Scientist: The target is Na(+)-translocating NADH-quinone reductase subunit F from Candidatus Micrarchaeota.

Target sequence: MAKVKIINDGGTLEIPDGSRLLDYTKETGMLYGCESGQCGTCICKVIKGKENLNSRSASEELILAKRSAQTNERLACQIWIKKGEVEIEY

Starting minibinder: GEAYVEMYKSNLEYAIEEYGLTTAKEKFLIIANMLVDGATEEKLNAAKIVAPKYMSKESAEKVAEKVEEVAKGPGPEAMDKIDEIAKEFN

A model of the two together, with the target as the first chain:
Amino acid sequence: MAKVKIINDGGTLEIPDGSRLLDYTKETGMLYGCESGQCGTCICKVIKGKENLNSRSASEELILAKRSAQTNERLACQIWIKKGEVEIEY
Amino acid sequence: GEAYVEMYKSNLEYAIEEYGLTTAKEKFLIIANMLVDGATEEKLNAAKIVAPKYMSKESAEKVAEKVEEVAKGPGPEAMDKIDEIAKEFN
């Protein structure tokens, strides 16, 4: 099981290893738009545990660069949690 | 289905205009990322219908071939495949 802490409200999710963050956070306070990595609505900060996430694809890198994202930011809809613990702020 | 064709067309047009996309590689990245959450036959067919509207015939044929490869894996594997394939575009 992986643990995902949402720093905004202190909530913690326990989800299966390899789960997509989107599938467990759509009904939380996290904002999703296109869900295809284009609109930037789901940009979030990875505060801790970035090594436990999937790598950013070339698609995600393109959009993040075009939106001038910080190095600790990801598109939440493009995040899968491989294992371990992660802390996210949005 | 026709709903996916319209959705993919709108998403690609938005990305082209918003981000100033000019290359087949960039357009491939947008199209392929629409498939990372699990490609169905409908999604694959929609991608193949949309691609030739926004790139050369040669590039669109390459996209059509490669999107099936993207669709074979779960999300993180699909993203790795997108990165590998993107190196084949200019």

All structures and binding outcomes here are computed predictions, not laboratory measurements. Are the binder substitutions P52S and E58K likely to reinforce the interaction?

Colleague: Yes, predicted binding is greatly reinforced, and this variant becomes the template for further substitutions. Neither position keeps steady contact with the target, before or after. Removing proline may regularize helix 3, and reversing a charge on helix 4 may improve the electrostatics, but neither can be credited separately.

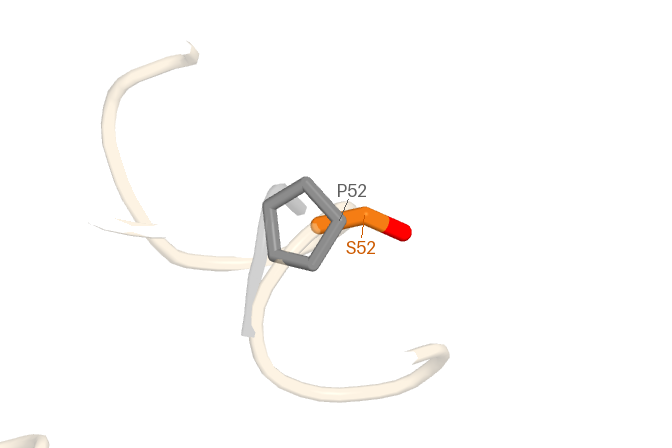
P52S, with no target residue near enough to draw; close-ups show old side chains in gray, new ones in orange and target residues in blue. In every panel, a dashed line is a polar contact in that particular model; the text goes by what most predictions agree on, which may be fewer bonds.

Scientist: Do K72Q and K81L improve or worsen binding?

Colleague: They worsen predicted binding, so the template stays. These positions, in helices 4 and 5, have no lasting hold on the target in either form. Two positive charges disappear, but the contacts don't explain the decline.

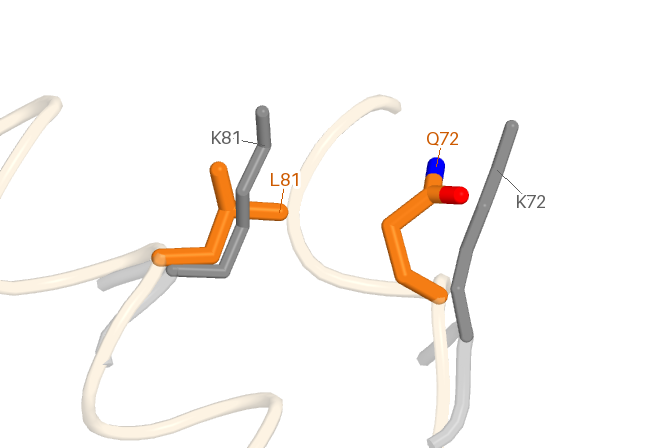
K72Q, with no target residue in drawing range.

Scientist: With P76S, would the binder hold the target more firmly?

Colleague: No, it is expected to hold far less firmly. Pro76, in binder helix 5, rests against the target's Asn54 and Trp80, and with serine the binder cannot be placed reliably. A small polar side chain probably cannot replace a rigid, nonpolar ring against tryptophan.

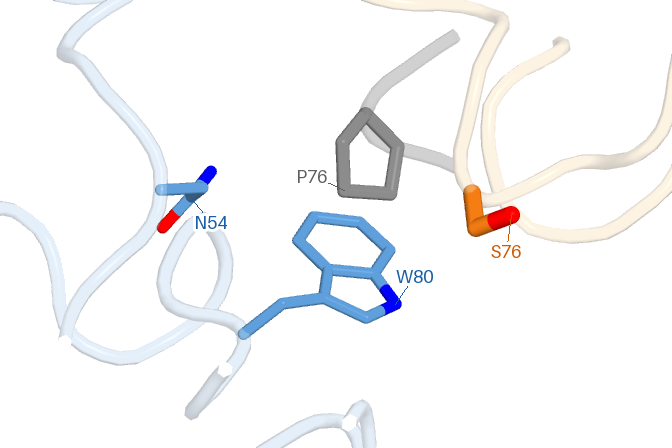
P76S beside target Asn54 and Trp80.

Scientist: Quick question: do A24E and A64E make it bind better?

Colleague: No, predicted binding stays about the same, and the pair isn't kept. These sites in helices 2 and 4 form no stable target contacts as alanine or glutamate, which may be why the added charge is tolerated.

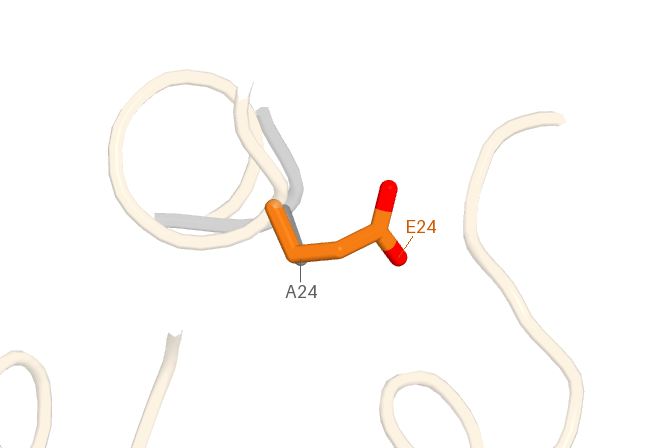
A24E, with no target residue close enough to show.

Scientist: Is the interaction likely to be reinforced by N11K with N33D?

Colleague: No, it is predicted to be severely undermined, leaving the binding arrangement uncertain. In the template, Asn11 of helix 1 hydrogen-bonds to target Gln38, while Asn33 of helix 2 bonds to the target's Ser36 backbone and Gln78. Aspartate lacks asparagine's hydrogen-bond donor, and lysine adds length and charge, so either could be responsible.

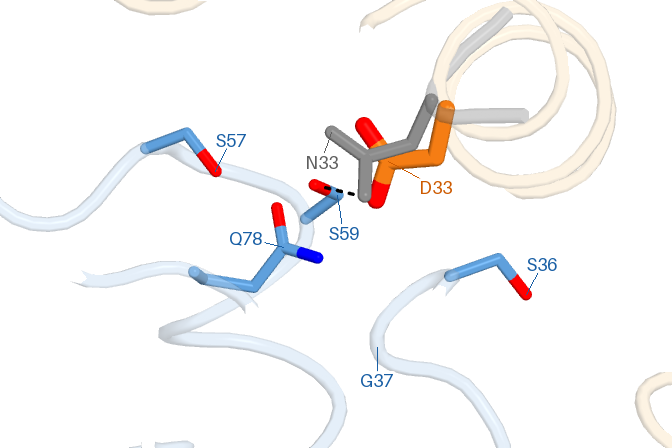
N33D among target Ser36, Gly37, Ser57, Ser59 and Gln78.

Scientist: Can you tell me whether P76L with D83N helps or hurts?

Colleague: It hurts modelled binding. Leu76 still meets target Asn54 and Trp80. Asn83, also in helix 5, preserves aspartate's hydrogen bond to the target's Ala58 backbone but stops packing against that residue. Binder Leu29 gains contacts with target Ser59 and Leu62, apparently without compensating.

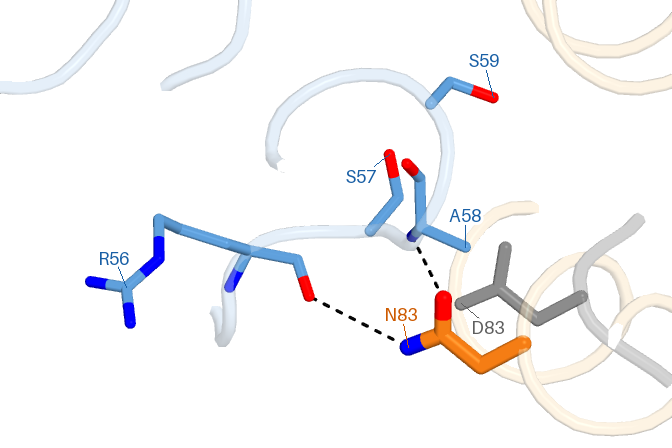
D83N near target Ser57, Ala58 and Ser59.

Scientist: Would I30K and D83S give a firmer hold?

Colleague: No, the predicted hold is much weaker, with no dependable placement on the target. The template's Ile30, in helix 2, lies against target Ile63, and its Asp83 meets target Ser57 and Ala58. Lysine may bring charge into a nonpolar patch, while serine may be too short for aspartate's hydrogen bond.

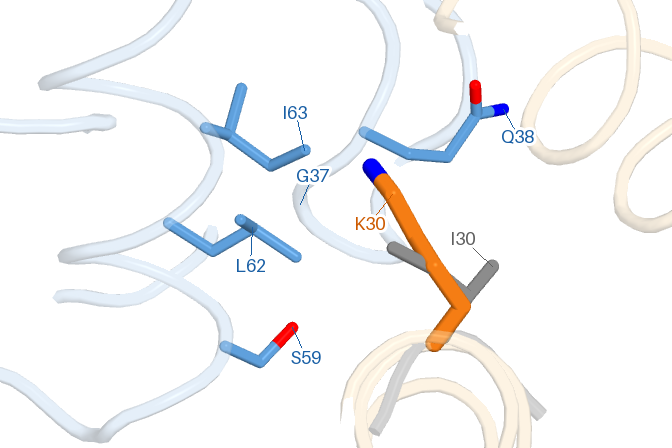
I30K, overlaid on the earlier design's pose, with target Gln38, Ser59, Leu62 and Ile63.

Scientist: Does E26Q make it bind better?

Colleague: No, computed binding is about unchanged, so Glu26 stays. Both side chains lean from helix 2 onto target Leu62, suggesting that their shared shape matters more than the charge.

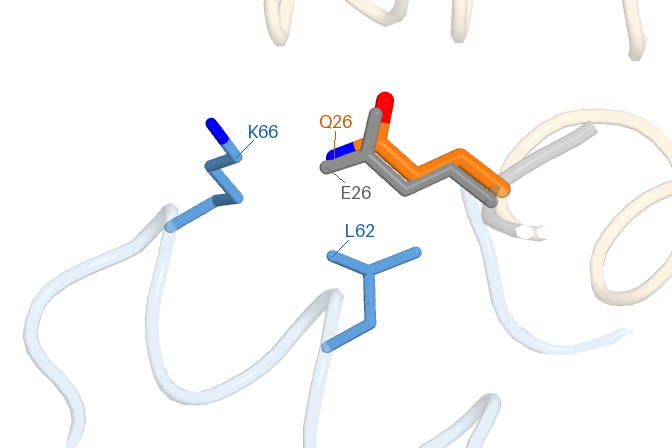
E26Q beside target Leu62 and Lys66.

Scientist: Are Y14Q and P76E likely to strengthen the interaction?

Colleague: No, they are predicted to weaken it. Tyr14, in helix 1, touches target Gln38 and Cys39 and hydrogen-bonds to Arg67, whereas glutamine sustains none of this. Binder Glu76 only grazes target Asn54 and loses Trp80. Either loss could matter.

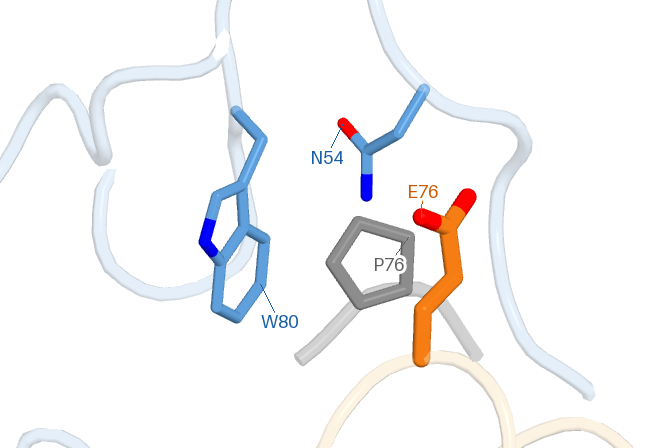
P76E with target Asn54 and Trp80.

Scientist: Does N11F with P76E improve or worsen binding?

Colleague: It worsens predicted binding sharply, and no trustworthy complex emerges. Phenylalanine cannot reproduce Asn11's side-chain hydrogen bond to target Gln38, and the binder again gives up the proline ring against target Trp80. The two costs may add up.

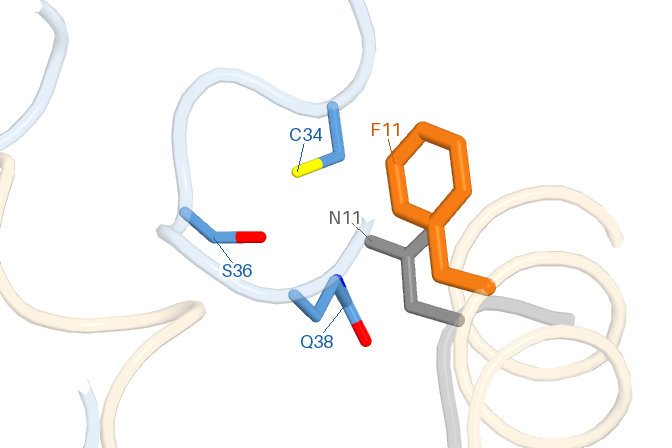
N11F near target Cys34, Ser36 and Gln38.

Scientist: With P76Q alone, would the binder grip more firmly?

Colleague: No, less firmly in the prediction. Glutamine hydrogen-bonds to target Asn54 but loses proline's packing there and on Trp80, while binder Met79 loses contact with target Gln78. A polar bond seems a poor exchange for that close fit.

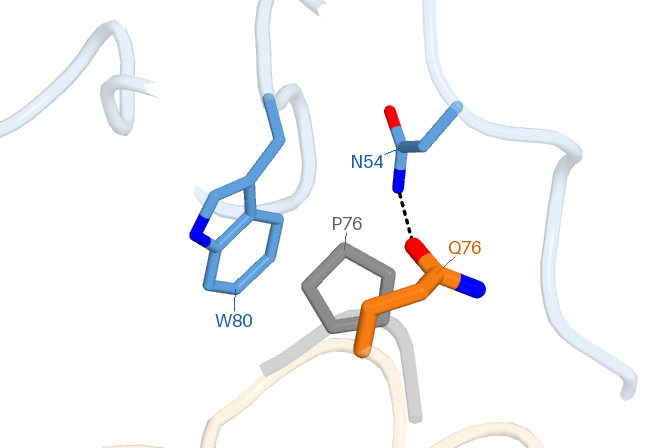
P76Q next to target Asn54 and Trp80.

Scientist: Does binding go up with L29F?

Colleague: No, predicted binding falls steeply. Leu29, in helix 2, fits against target Ala58 and Ser59, and with phenylalanine the binder's position becomes uncertain. The aromatic ring is probably too bulky so close to the target's helix.

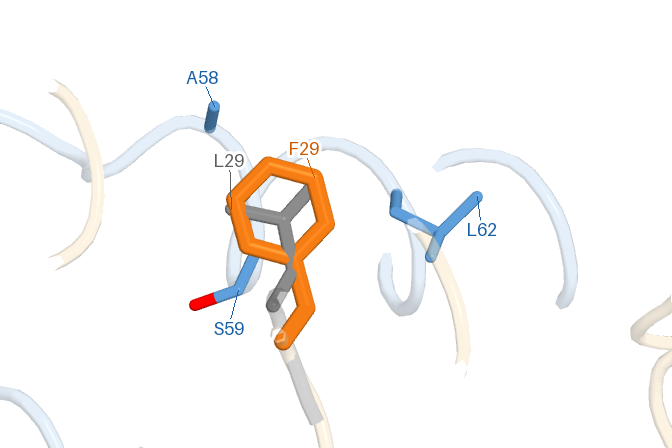
L29F with target Ala58, Ser59 and Leu62.

Scientist: Is the interaction likely to be reinforced by A15P and L29R?

Colleague: No, it is expected to be badly undermined, with no reliable docking. The template's Ala15 touches target Gln38, and proline could distort helix 1 there. Arginine puts a long, charged group where Leu29 met target Ala58 and Ser59. Their effects can't be separated here.

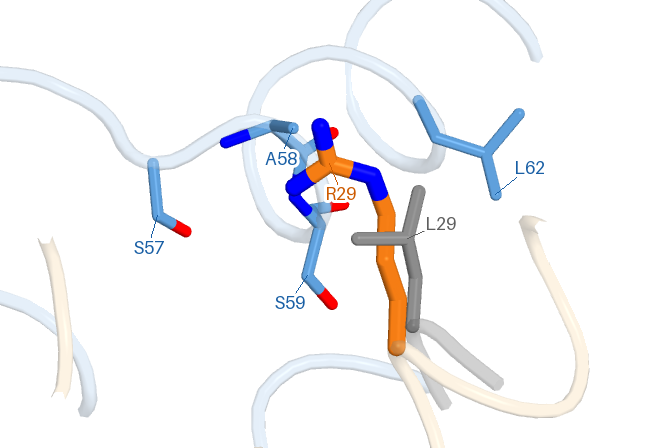
L29R, overlaid on the earlier design's pose, with target Ser57, Ala58, Ser59 and Leu62.

Scientist: Can you tell me whether N11E and P76D improve or worsen binding?

Colleague: They make predicted binding much worse, leaving no convincing bound arrangement. Negative charges replace both the amide bonded to target Gln38 and the ring against target Trp80, and both sites plausibly prefer their original neutral partners.

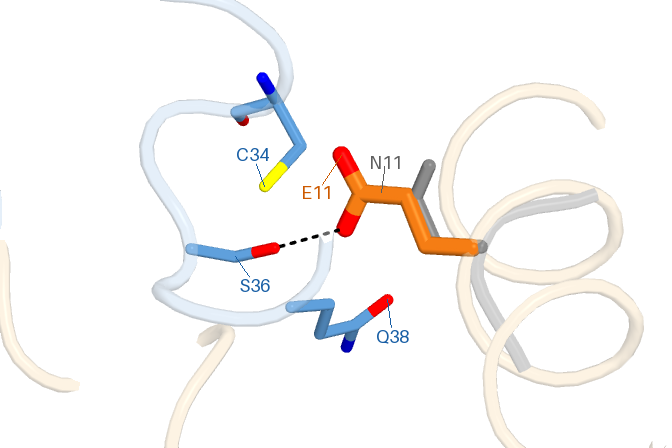
N11E beside target Cys34, Ser36 and Gln38.

Scientist: Would the binder hold on more firmly with A64E and G73V?

Colleague: Yes, the predicted hold is firmer, and this variant becomes the template. Neither position 64 in helix 4 nor position 73 in a loop steadily touches the target, so the effect looks indirect. Binder Tyr19 gains a hydrogen bond to the target's Cys39 backbone, Leu21 reaches target Leu62, and the Leu29 backbone bonds to target Ser59. Meanwhile, binder Tyr14 loses its bond to target Arg67, and Tyr19 and Pro76 stop packing against target Gln38 and Asn54, respectively. A64E appeared earlier in a neutral pair, which hints at G73V without isolating it.

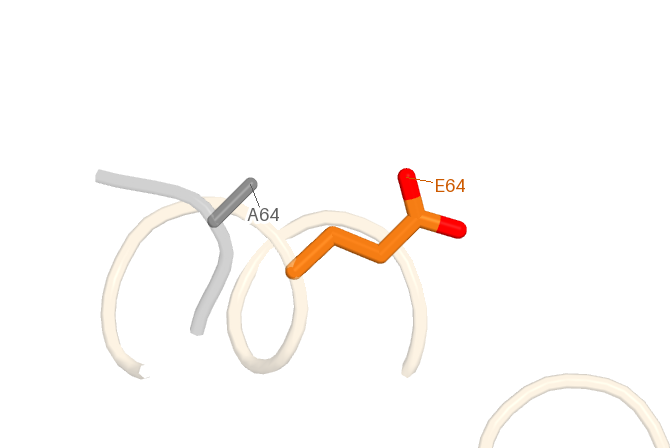
A64E, with no target residue near enough to appear.

Scientist: Quick question: does P74F make it bind better?

Colleague: Yes, predicted binding goes up, and the substitution is kept. Neither residue at this loop position makes persistent target contact, but nearby Pro76 regains its packing against target Asn54. The altered loop may seat helix 5 better.

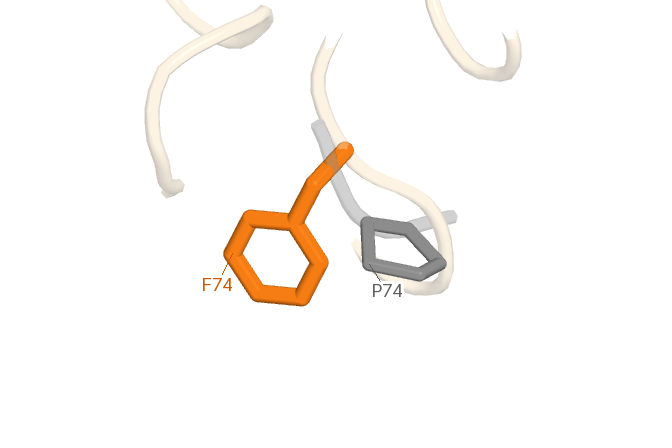
P74F, with no target residue within drawing distance.

Scientist: Which design is best overall?

Colleague: The one carrying P52S, E58K, A64E, G73V and P74F. Its interface is confidently modelled, and it is predicted to bind far better than the start.

Final sequence: GEAYVEMYKSNLEYAIEEYGLTTAKEKFLIIANMLVDGATEEKLNAAKIVASKYMSKKSAEKVEEKVEEVAKVFGPEAMDKIDEIAKEFN

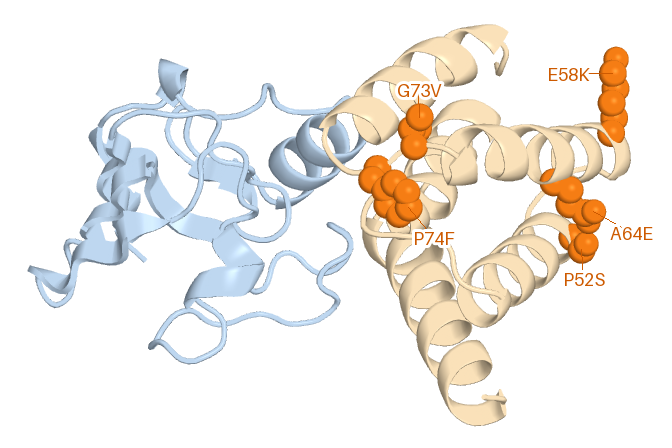
The final complex, with the target pale blue, the binder pale orange and side chains that differ from the start as orange spheres.

Scientist: So what does this target want from a binder?

Colleague: The predictions favor aliphatic side chains against the target's helix, with binder Leu29 on Ala58 and Ser59, and binder Ile30 on Leu62 and Ile63. They also favor proline at binder position 76, against target Asn54 and Trp80. Single substitutions support Leu29 and Pro76 most directly, while position 26 accepts glutamate or glutamine.

For hydrogen bonding, paired substitutions suggest keeping the binder's Asn33 and Asp83, which reach the target's backbone, and Asn11, although it lacks a steady contact in the final complex. That interface also uses binder Tyr19 against target Ile63, Lys66 and Arg67, binder Val36 and Met79 against target Trp80, and a salt bridge from binder Asp37 to target Arg20, none of which is varied here.

The predictions disfavor extra bulk at binder position 29, polar replacements at 76 and, less certainly, charges at 11, 30 and 33. They favor preserving the contact residues while adjusting the helices and loop that support them.